# Side-chain replacements in a nanobody against a lipoyl-binding domain-containing protein

Target, lipoyl-binding domain-containing protein: MKAVIENVYSPCYGKVEKLFITESSYVYEWEKLALIETIDKQKVEIKVGISGYIELLEVEEGQTITNKTRLITVRDDMLITGSD

Starting nanobody, numbered sequentially along the chain: QVQLVESGGGLVQAGDSLTLSCAASGRSISTYSMGWFRQHPGKEREFVASIRSGGSRIYYADSVKGRFTISRDDVKNMVYLQMNSLKPEDTAVYYCAAHKLTRGLVITASNMYWGQGTQVTVSS

Folding the sequences together gives this model.
């Protein structure tokens, strides 16, 4: 059975002010991912919308991003669920 | 808009069990990911458990694995948290939360809904 790789994208334009995660770690849905400072100086906290292992962390603090920027890829381990 | 109301909190002793309920209204939760969070005094909210729409994926924080069980009843529009073997460290305000999975797989304040919380106090 093939693992599913999911892409997590930025919801907005801005700069990564803070990252709360590191590569090669397990993240739970709703864990803090990043704090983004938008062009108009608003702070947007984003949380991960899926659980799994981080395969790639594709941004760093200080990086300018858009709403098409991939932040992380996550390997969703579908075999661990309690449902068949 | 979905509205969430928690109930079932209270004062219990270490080792006891307690069931929290989350009643949803306004919209069916059938297409929402539902979760429980808790907030210890002076701390930020922390993840406890989540259950995806359809019940296909269930996740627990390490600190509650084996003791807590999340479930959902989409017909009754309810989410439950069964808490067994309670410890004083489980003392917190427990919040029900909902979000609808979107493209991008991110959660922000704009696509997330919270209940008002129910206090659980575990004395030794």
């Amino acid at each position: 059975m093939k693992a599913v790789i999911e892409n997590v994208y930025s919801p907005c334009y801005g700069k990564v002010e803070k990252l709360f995660i590191t590569e090669s770690s397990y993240v739970y849905e709703w864990e803090k991912l990043a704090l983004i400072e938008t062009i108009d100086k608003q702070k947007v906290e984003i949380k991960v919308g899926i659980s799994g292992y981080i395969e790639l962390l594709e941004v760093e603090e200080g990086q300018t991003i858009t709403n098409k920027t991939r932040l992380i890829t996550v390997r969703d381990d579908m075999l661990i669920t309690g449902s068949d | 808009q979905v509205q969430l109301v928690e109930s079932g909190g209270g004062l219990v002793q270490a080792g006891d069990s307690l069931t929290l309920s989350c009643a949803a209204s306004g919209r069916s939760i059938s297409t929402y990911s539902m979760g429980w969070f808790r907030q210890h005094p002076g701390k930020e909210r922390e993840f406890v458990a989540s259950i995806r729409s359809g019940g296909s994926r269930i996740y627990y924080a390490d600190s509650v694995k084996g003791r807590f069980t999340i479930s959902r009843d989409d017909v009754k529009n309810m989410v439950y948290l069964q808490m067994n073997s309670l410890k004083p460290e489980d003392t917190a305000v427990y919040y029900c939360a909902a979000h609808k999975l979107t493209r991008g797989l991110v959660i922000t304040a704009s696509n997330m809904y919270w209940g008002q919380g129910t206090q659980v106090t575990v004395s030794s």

None of these binders was made or assayed, and all structures and binding effects are predictions.

1. G35Q is computed to be unfavorable relative to the starting design. Gly35, in the nanobody's CDR1, only grazes the target's Trp30, and with glutamine the complex can no longer be modelled with confidence. There may be little room for a side chain so near the tryptophan ring.

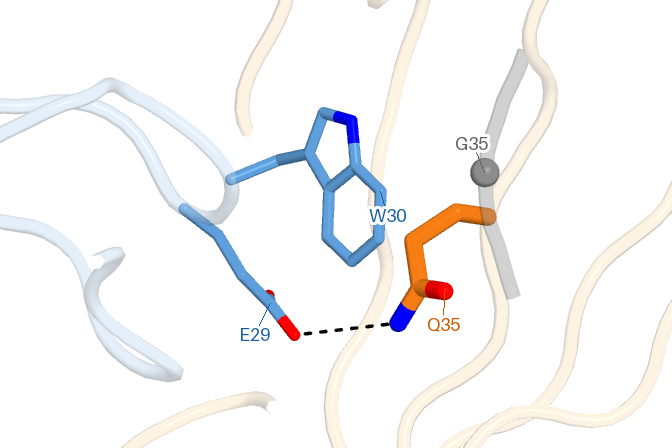
G35Q near target Glu29 and Trp30, with the old side chain in gray, the new one in orange and target residues in blue. Each close-up shows one of several predicted models, with close polar atoms joined by dashes; some don't hold up in repeat predictions, and the text doesn't count them.

2. The CDR2 double mutant S50K/S56G is computed to be unfavorable. Ser50 lies at the margin of the target's Glu29, Ser56 has no persistent contact, and the mutant yields no reliable binding geometry. Lysine might complement the glutamate in charge yet be too long for the space, although its effect cannot be separated from that of the glycine.

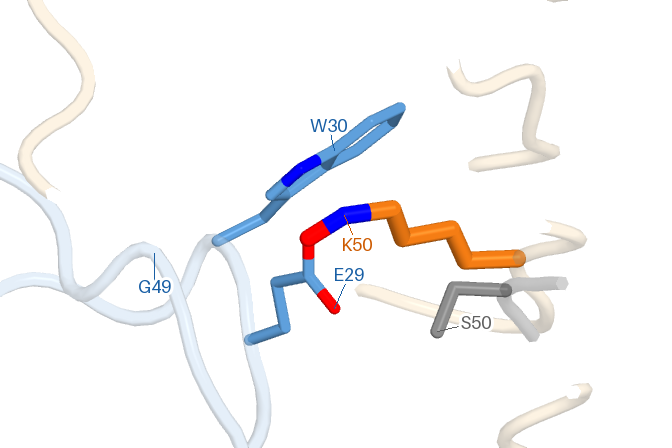
S50K with target Glu29, Trp30 and Gly49.

3. L105Y, in CDR3, is computed to be favorable. Leu105 packs against the target's Glu6 and Ile50 and forms a main-chain hydrogen bond with Gly49. Tyrosine preserves these interactions and adds a hydrogen bond to Glu6, while the nanobody's His99 comes to rest against target Glu29. A flat ring with a polar tip plausibly suits a patch that is part hydrophobic and part acidic. This mutant becomes the current lead.

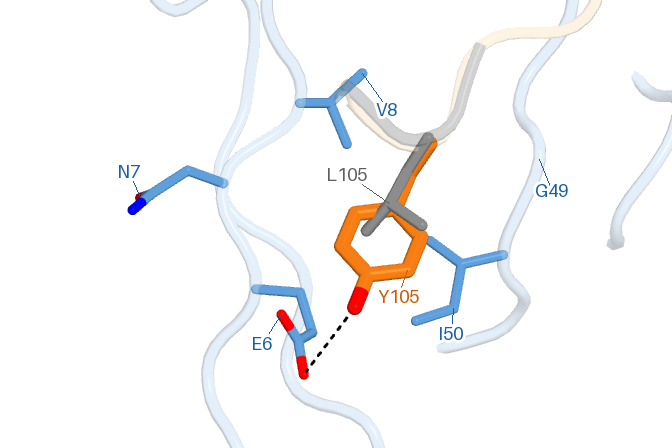
L105Y with target Glu6, Gly49 and Ile50.

4. For I107V, the computed effect on the current lead is unfavorable. Ile107 of CDR3 lies against the target's Trp30, Lys47, Val48 and Gly49, and its backbone hydrogen-bonds to that of Lys47. The valine mutant has no dependable model. Losing a single methylene group may leave this hydrophobic site underfilled.

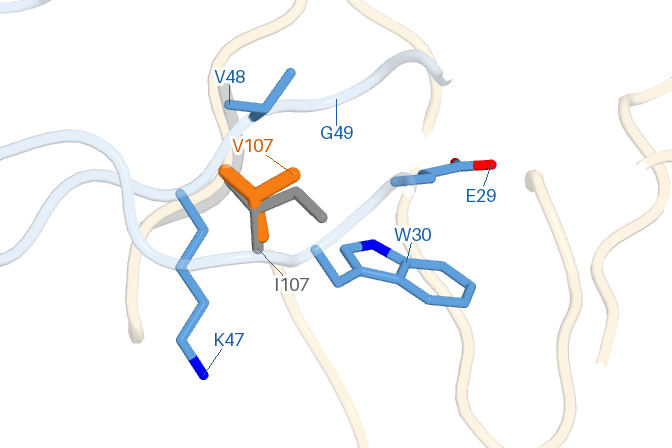
I107V with target Trp30, Lys47, Val48 and Gly49.

5. T108R is computed to be strongly unfavorable. In the current lead, Thr108 of CDR3 sits against the target's Pro11 and Ile46, whereas the arginine mutant cannot be placed with confidence. A long, charged side chain is probably hard to accommodate against these nonpolar residues.

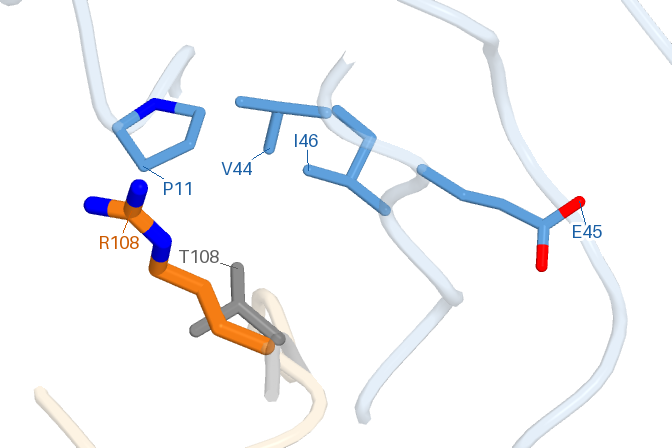
T108R with target Pro11 and Ile46.

6. The CDR3 replacement G104V is computed to be unfavorable. Valine retains the glycine's backbone hydrogen bond to the target's Tyr9 and also packs against that residue. Elsewhere, the nanobody's Tyr105 gains packing on target Gly49, and His99 loses its packing on target Glu29. These changes do not clearly explain the result, but they show that added contact need not improve predicted binding.

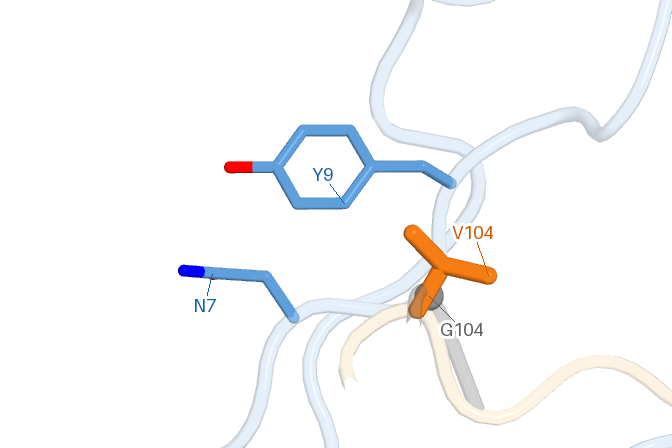
G104V with target Asn7 and Tyr9.

7. An unfavorable effect is computed for S33H. Ser33 of CDR1 hydrogen-bonds to the target's Glu29, and no trustworthy complex emerges with histidine. Although an imidazole can also donate a hydrogen bond, this site may depend on the small size and exact reach of serine.

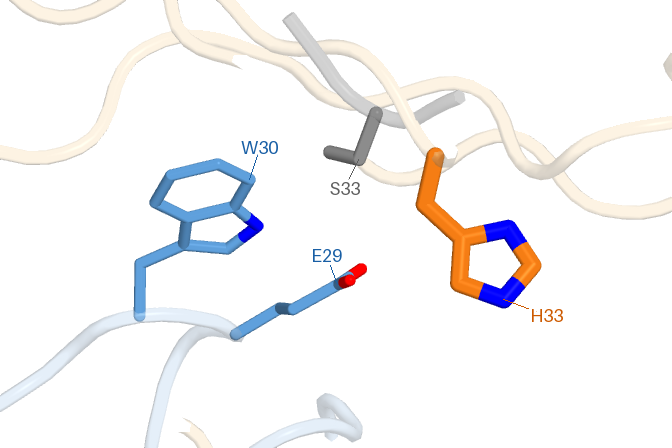
S33H with target Glu29 and Trp30.

8. Y105D is computed to be highly unfavorable. It removes the ring that covers the target's Ile50 and hydrogen-bonds to Glu6, and the binding mode becomes uncertain. Aspartate offers little nonpolar surface and would bring a negative charge near Glu6, both likely disadvantages.

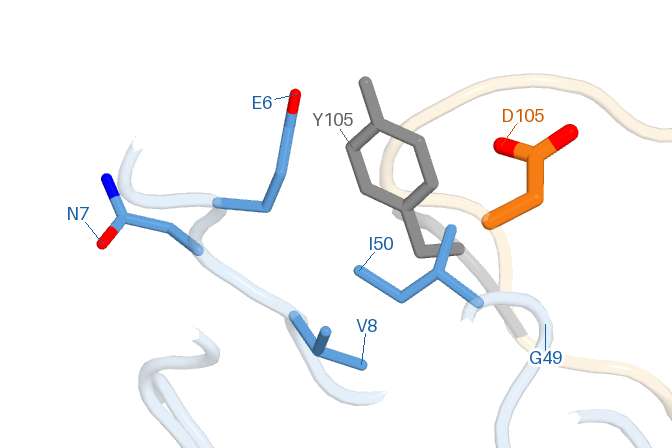
Y105D with target Glu6, Gly49 and Ile50.

9. S50D is computed to be unfavorable by a wide margin. In the current lead, the nanobody's Ser50 just brushes the target's Trp30, and the aspartate mutant gives no credible arrangement. Repulsion from nearby target Glu29 may contribute. Since the mutant containing Lys50 also lost ground, the position may be too confined for a charged group of either sign.

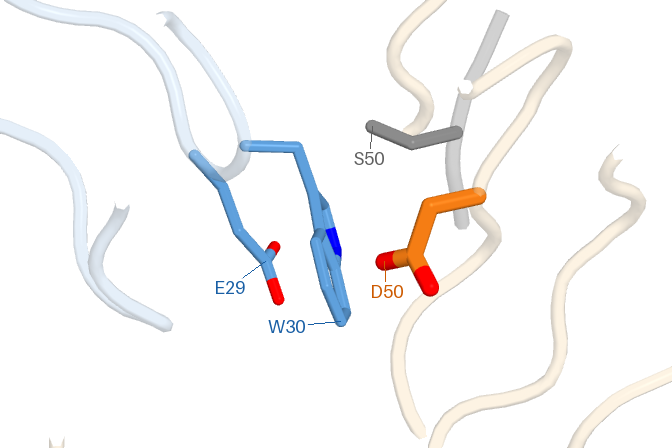
S50D with target Glu29 and Trp30.

10. Together, Y59L/I107F are computed to be unfavorable. Tyr59 of CDR2 packs against the target's Tyr28, Ser51 and Ser83, of which leucine reaches only Tyr28. Phe107 keeps the isoleucine's contacts, including the backbone bond to target Lys47. The nanobody's Arg52 gains a hydrogen bond to the target's Gly49 backbone and Thr108 meets target Val44, but framework Glu44 loses a salt bridge with target Lys32. Reduced coverage at position 59 is a possible cause, though neither replacement is examined alone.

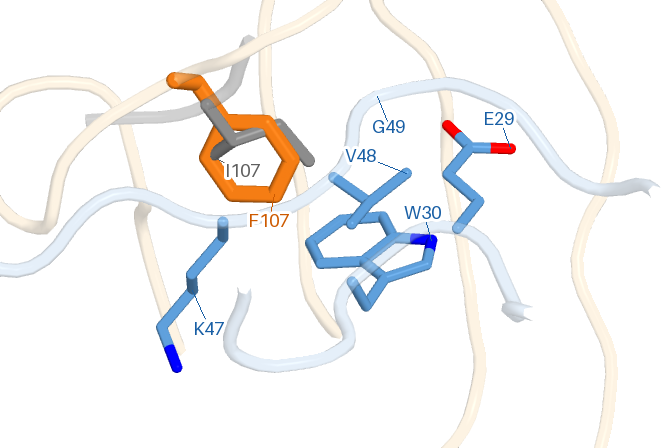
I107F with target Trp30, Lys47, Val48 and Gly49.

11. With Y105G, the computed change is unfavorable. Glycine only skims the target's Val8 and Gly49, giving up the tyrosine's interactions with Glu6 and Ile50 as well as the backbone hydrogen bond to Gly49. The side chain therefore seems both to cover the target and to hold the CDR3 main chain in register.

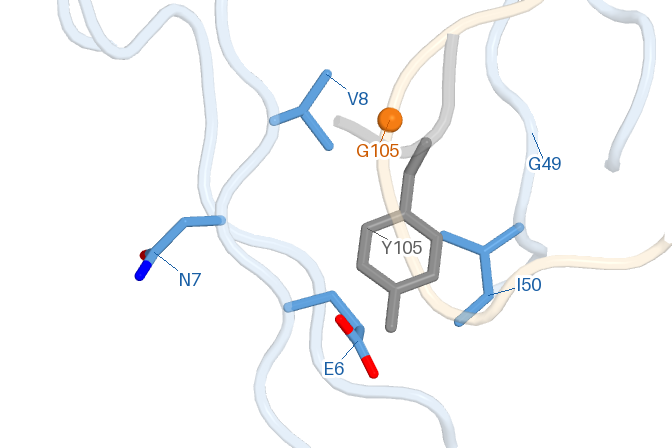
Y105G with target Glu6, Val8, Gly49 and Ile50.

12. Y105I is computed to be markedly unfavorable. No convincing complex remains in place of the one in which tyrosine engages the target's Glu6, Gly49 and Ile50. Because leucine is accommodated here in the starting design, hydrophobicity alone appears insufficient. Isoleucine branches at the beta carbon, which may crowd the backbone pairing with Gly49.

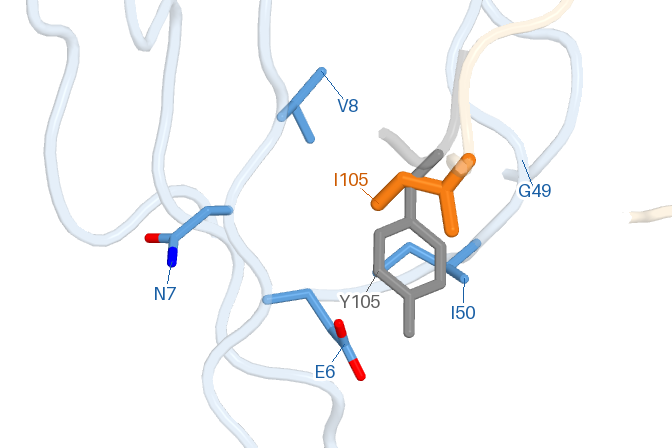
Y105I with target Glu6, Gly49 and Ile50.

13. R57S is computed to be essentially neutral, and the current lead is retained. Arg57 of CDR2 forms a salt bridge with the target's Asp76, while serine makes only a glancing contact with Leu79. That ion pair evidently adds little to predicted binding, perhaps because water competes for both charges.

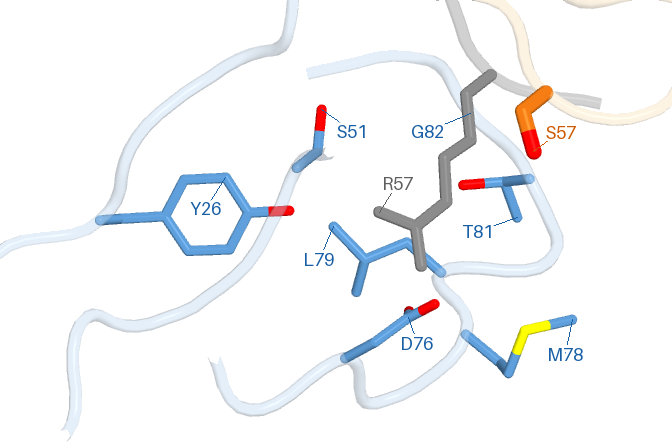
R57S with target Asp76, Met78 and Leu79.

14. A strongly unfavorable effect is computed for M34W/T108W. Met34 of CDR1 has only marginal contact with the target's Trp30, Thr108 rests on Pro11 and Ile46, and the double mutant cannot be modelled reliably. Either tryptophan could be responsible. Crowding at position 108 would agree with the arginine result, but position 34 usually faces the nanobody core, where extra bulk could distort the loop.

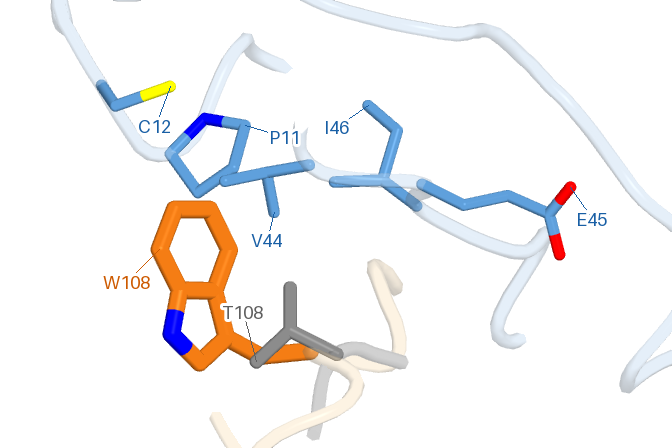
T108W with target Pro11 and Ile46.

15. The conservative replacement S33T is computed to be unfavorable. Threonine keeps a hydroxyl but loses the hydrogen bond to the target's Glu29, lying only loosely beside Glu29 and Trp30. The nanobody's His99 also ceases to pack on Glu29. Taken with the histidine mutant, this suggests that even an added methyl group disturbs the local geometry.

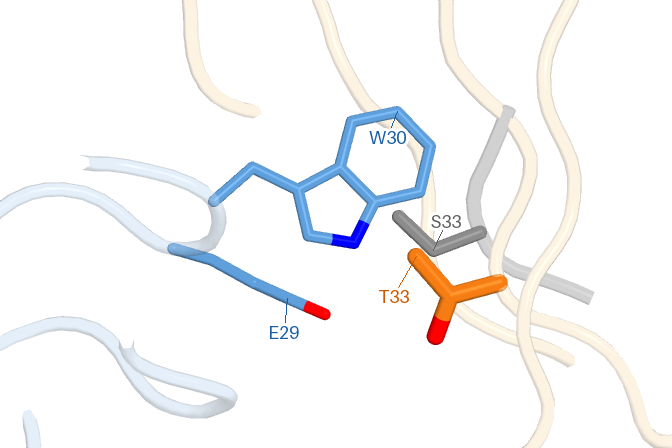
S33T with target Glu29 and Trp30.

16. V106I is computed to be unfavorable. Val106 of CDR3 packs against the target's Pro11, and with isoleucine the placement of the nanobody becomes uncertain. Valine may already fill the available space, between neighbors whose backbones are both bonded to the target.

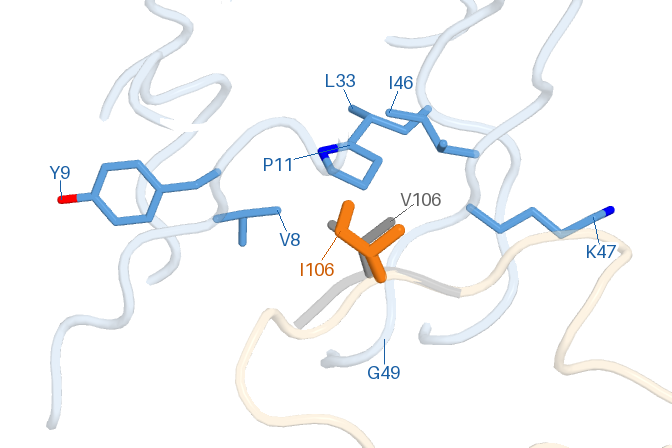
V106I with target Pro11 and Ile46.

17. For M112E, in CDR3, the computed effect is favorable. Methionine packs on the target's Trp30, and glutamate exchanges that contact for a salt bridge with Lys47. The nanobody's His99 shifts its packing from target Glu29 to Gly49. With other binder residues still covering Trp30, this position seems better used to complement the lysine's charge. The current lead is now L105Y/M112E.

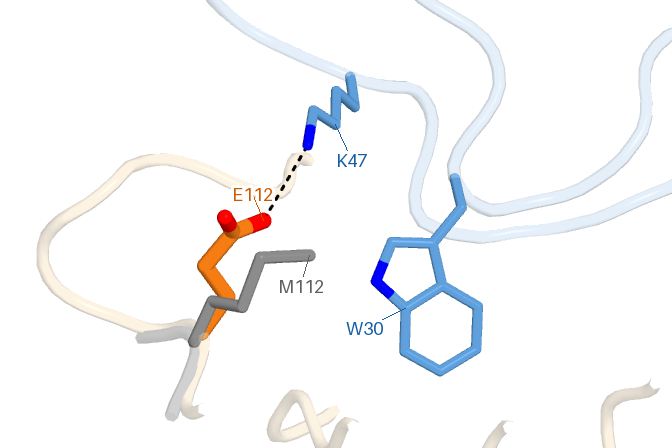
M112E with target Trp30 and Lys47.

18. R57K/G104P is computed to be favorable. In the current lead, Arg57 only packs against the target's Met78. Lysine keeps that contact and adds a hydrogen bond to Ser51 and salt bridges with Asp76 and Asp77. Pro104 retains the backbone bond to target Tyr9 and packs against it, while the nanobody's Leu101 and Val106 gain contact with target Ile50 and Ile46, respectively. Valine at 104 also touched Tyr9 without benefit, so any contribution from proline may come from stiffening the loop. The gain cannot be assigned to either replacement, and both are carried into the current lead.

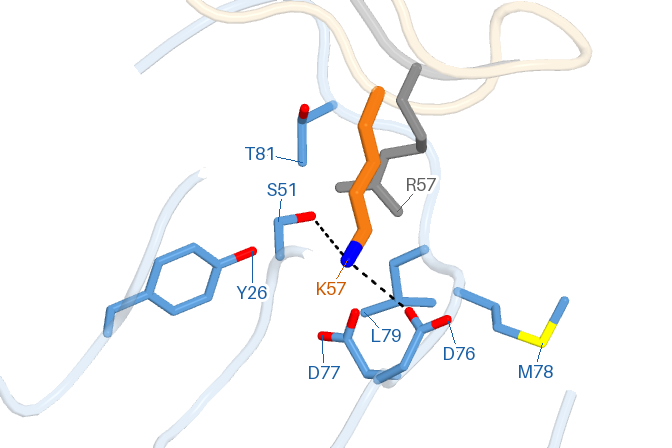
R57K with target Ser51, Asp76, Asp77 and Met78.

19. R103S is computed to make no appreciable difference and is not adopted. Arg103 of CDR3 makes only slight contact with the target's Glu6, and serine has no lasting contact at all. The nanobody's Val106 also loses its packing on target Ile46. The arginine appears peripheral despite its proximity to an acidic residue.

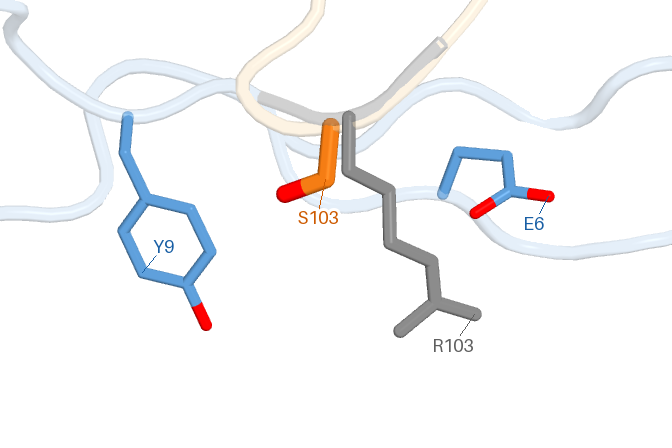
R103S with target Glu6 and Tyr9.

The best design overall is R57K/G104P/L105Y/M112E, which has a confidently modelled interface and is predicted to bind far better than the starting nanobody.

Final sequence: QVQLVESGGGLVQAGDSLTLSCAASGRSISTYSMGWFRQHPGKEREFVASIRSGGSKIYYADSVKGRFTISRDDVKNMVYLQMNSLKPEDTAVYYCAAHKLTRPYVITASNEYWGQGTQVTVSS

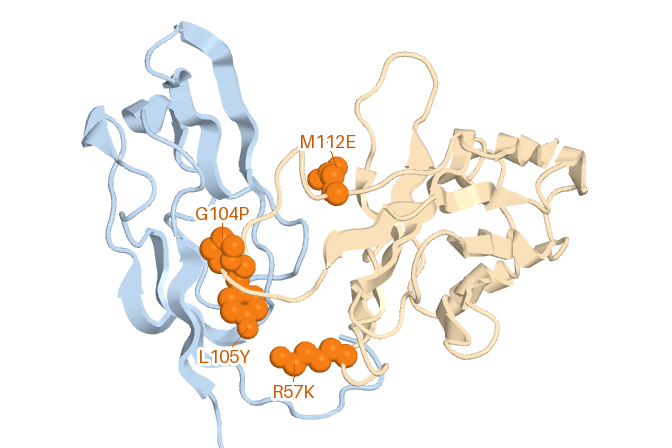
The final complex, with the target in pale blue, the nanobody in pale orange and the side chains that differ from the start as orange spheres.

The predictions favor a binder whose CDR3 forms backbone hydrogen bonds from positions 104, 105 and 107 to the target's Tyr9, Gly49 and Lys47, supported by closely fitted side chains. Tyrosine is preferred at 105, over target Glu6 and Ile50. Its hydrogen bond to Glu6 is absent from the final model, so the shape of the ring may matter more than that bond. Valine at 106 and threonine at 108 suit the surface around target Pro11, and isoleucine at 107 suits the site beside Trp30. That tryptophan is also surrounded by the nanobody's Ser33, Phe37, Ser50, Ala97 and His99.

Among polar contacts, the predictions favor serine at 33 for the target's Glu29 and glutamate at 112 for Lys47. Lysine at 57, facing target Asp76 and Asp77, is supported only in combination with proline at 104. Tyrosine at 59, against target Tyr26, Tyr28 and Ser51, is best retained, though the evidence again comes from a double mutant. The changes they disfavor are larger side chains at binder positions 33, 35, 106 and 108, charge at 50, valine at 104 or 107, and a missing, acidic or beta-branched side chain at 105.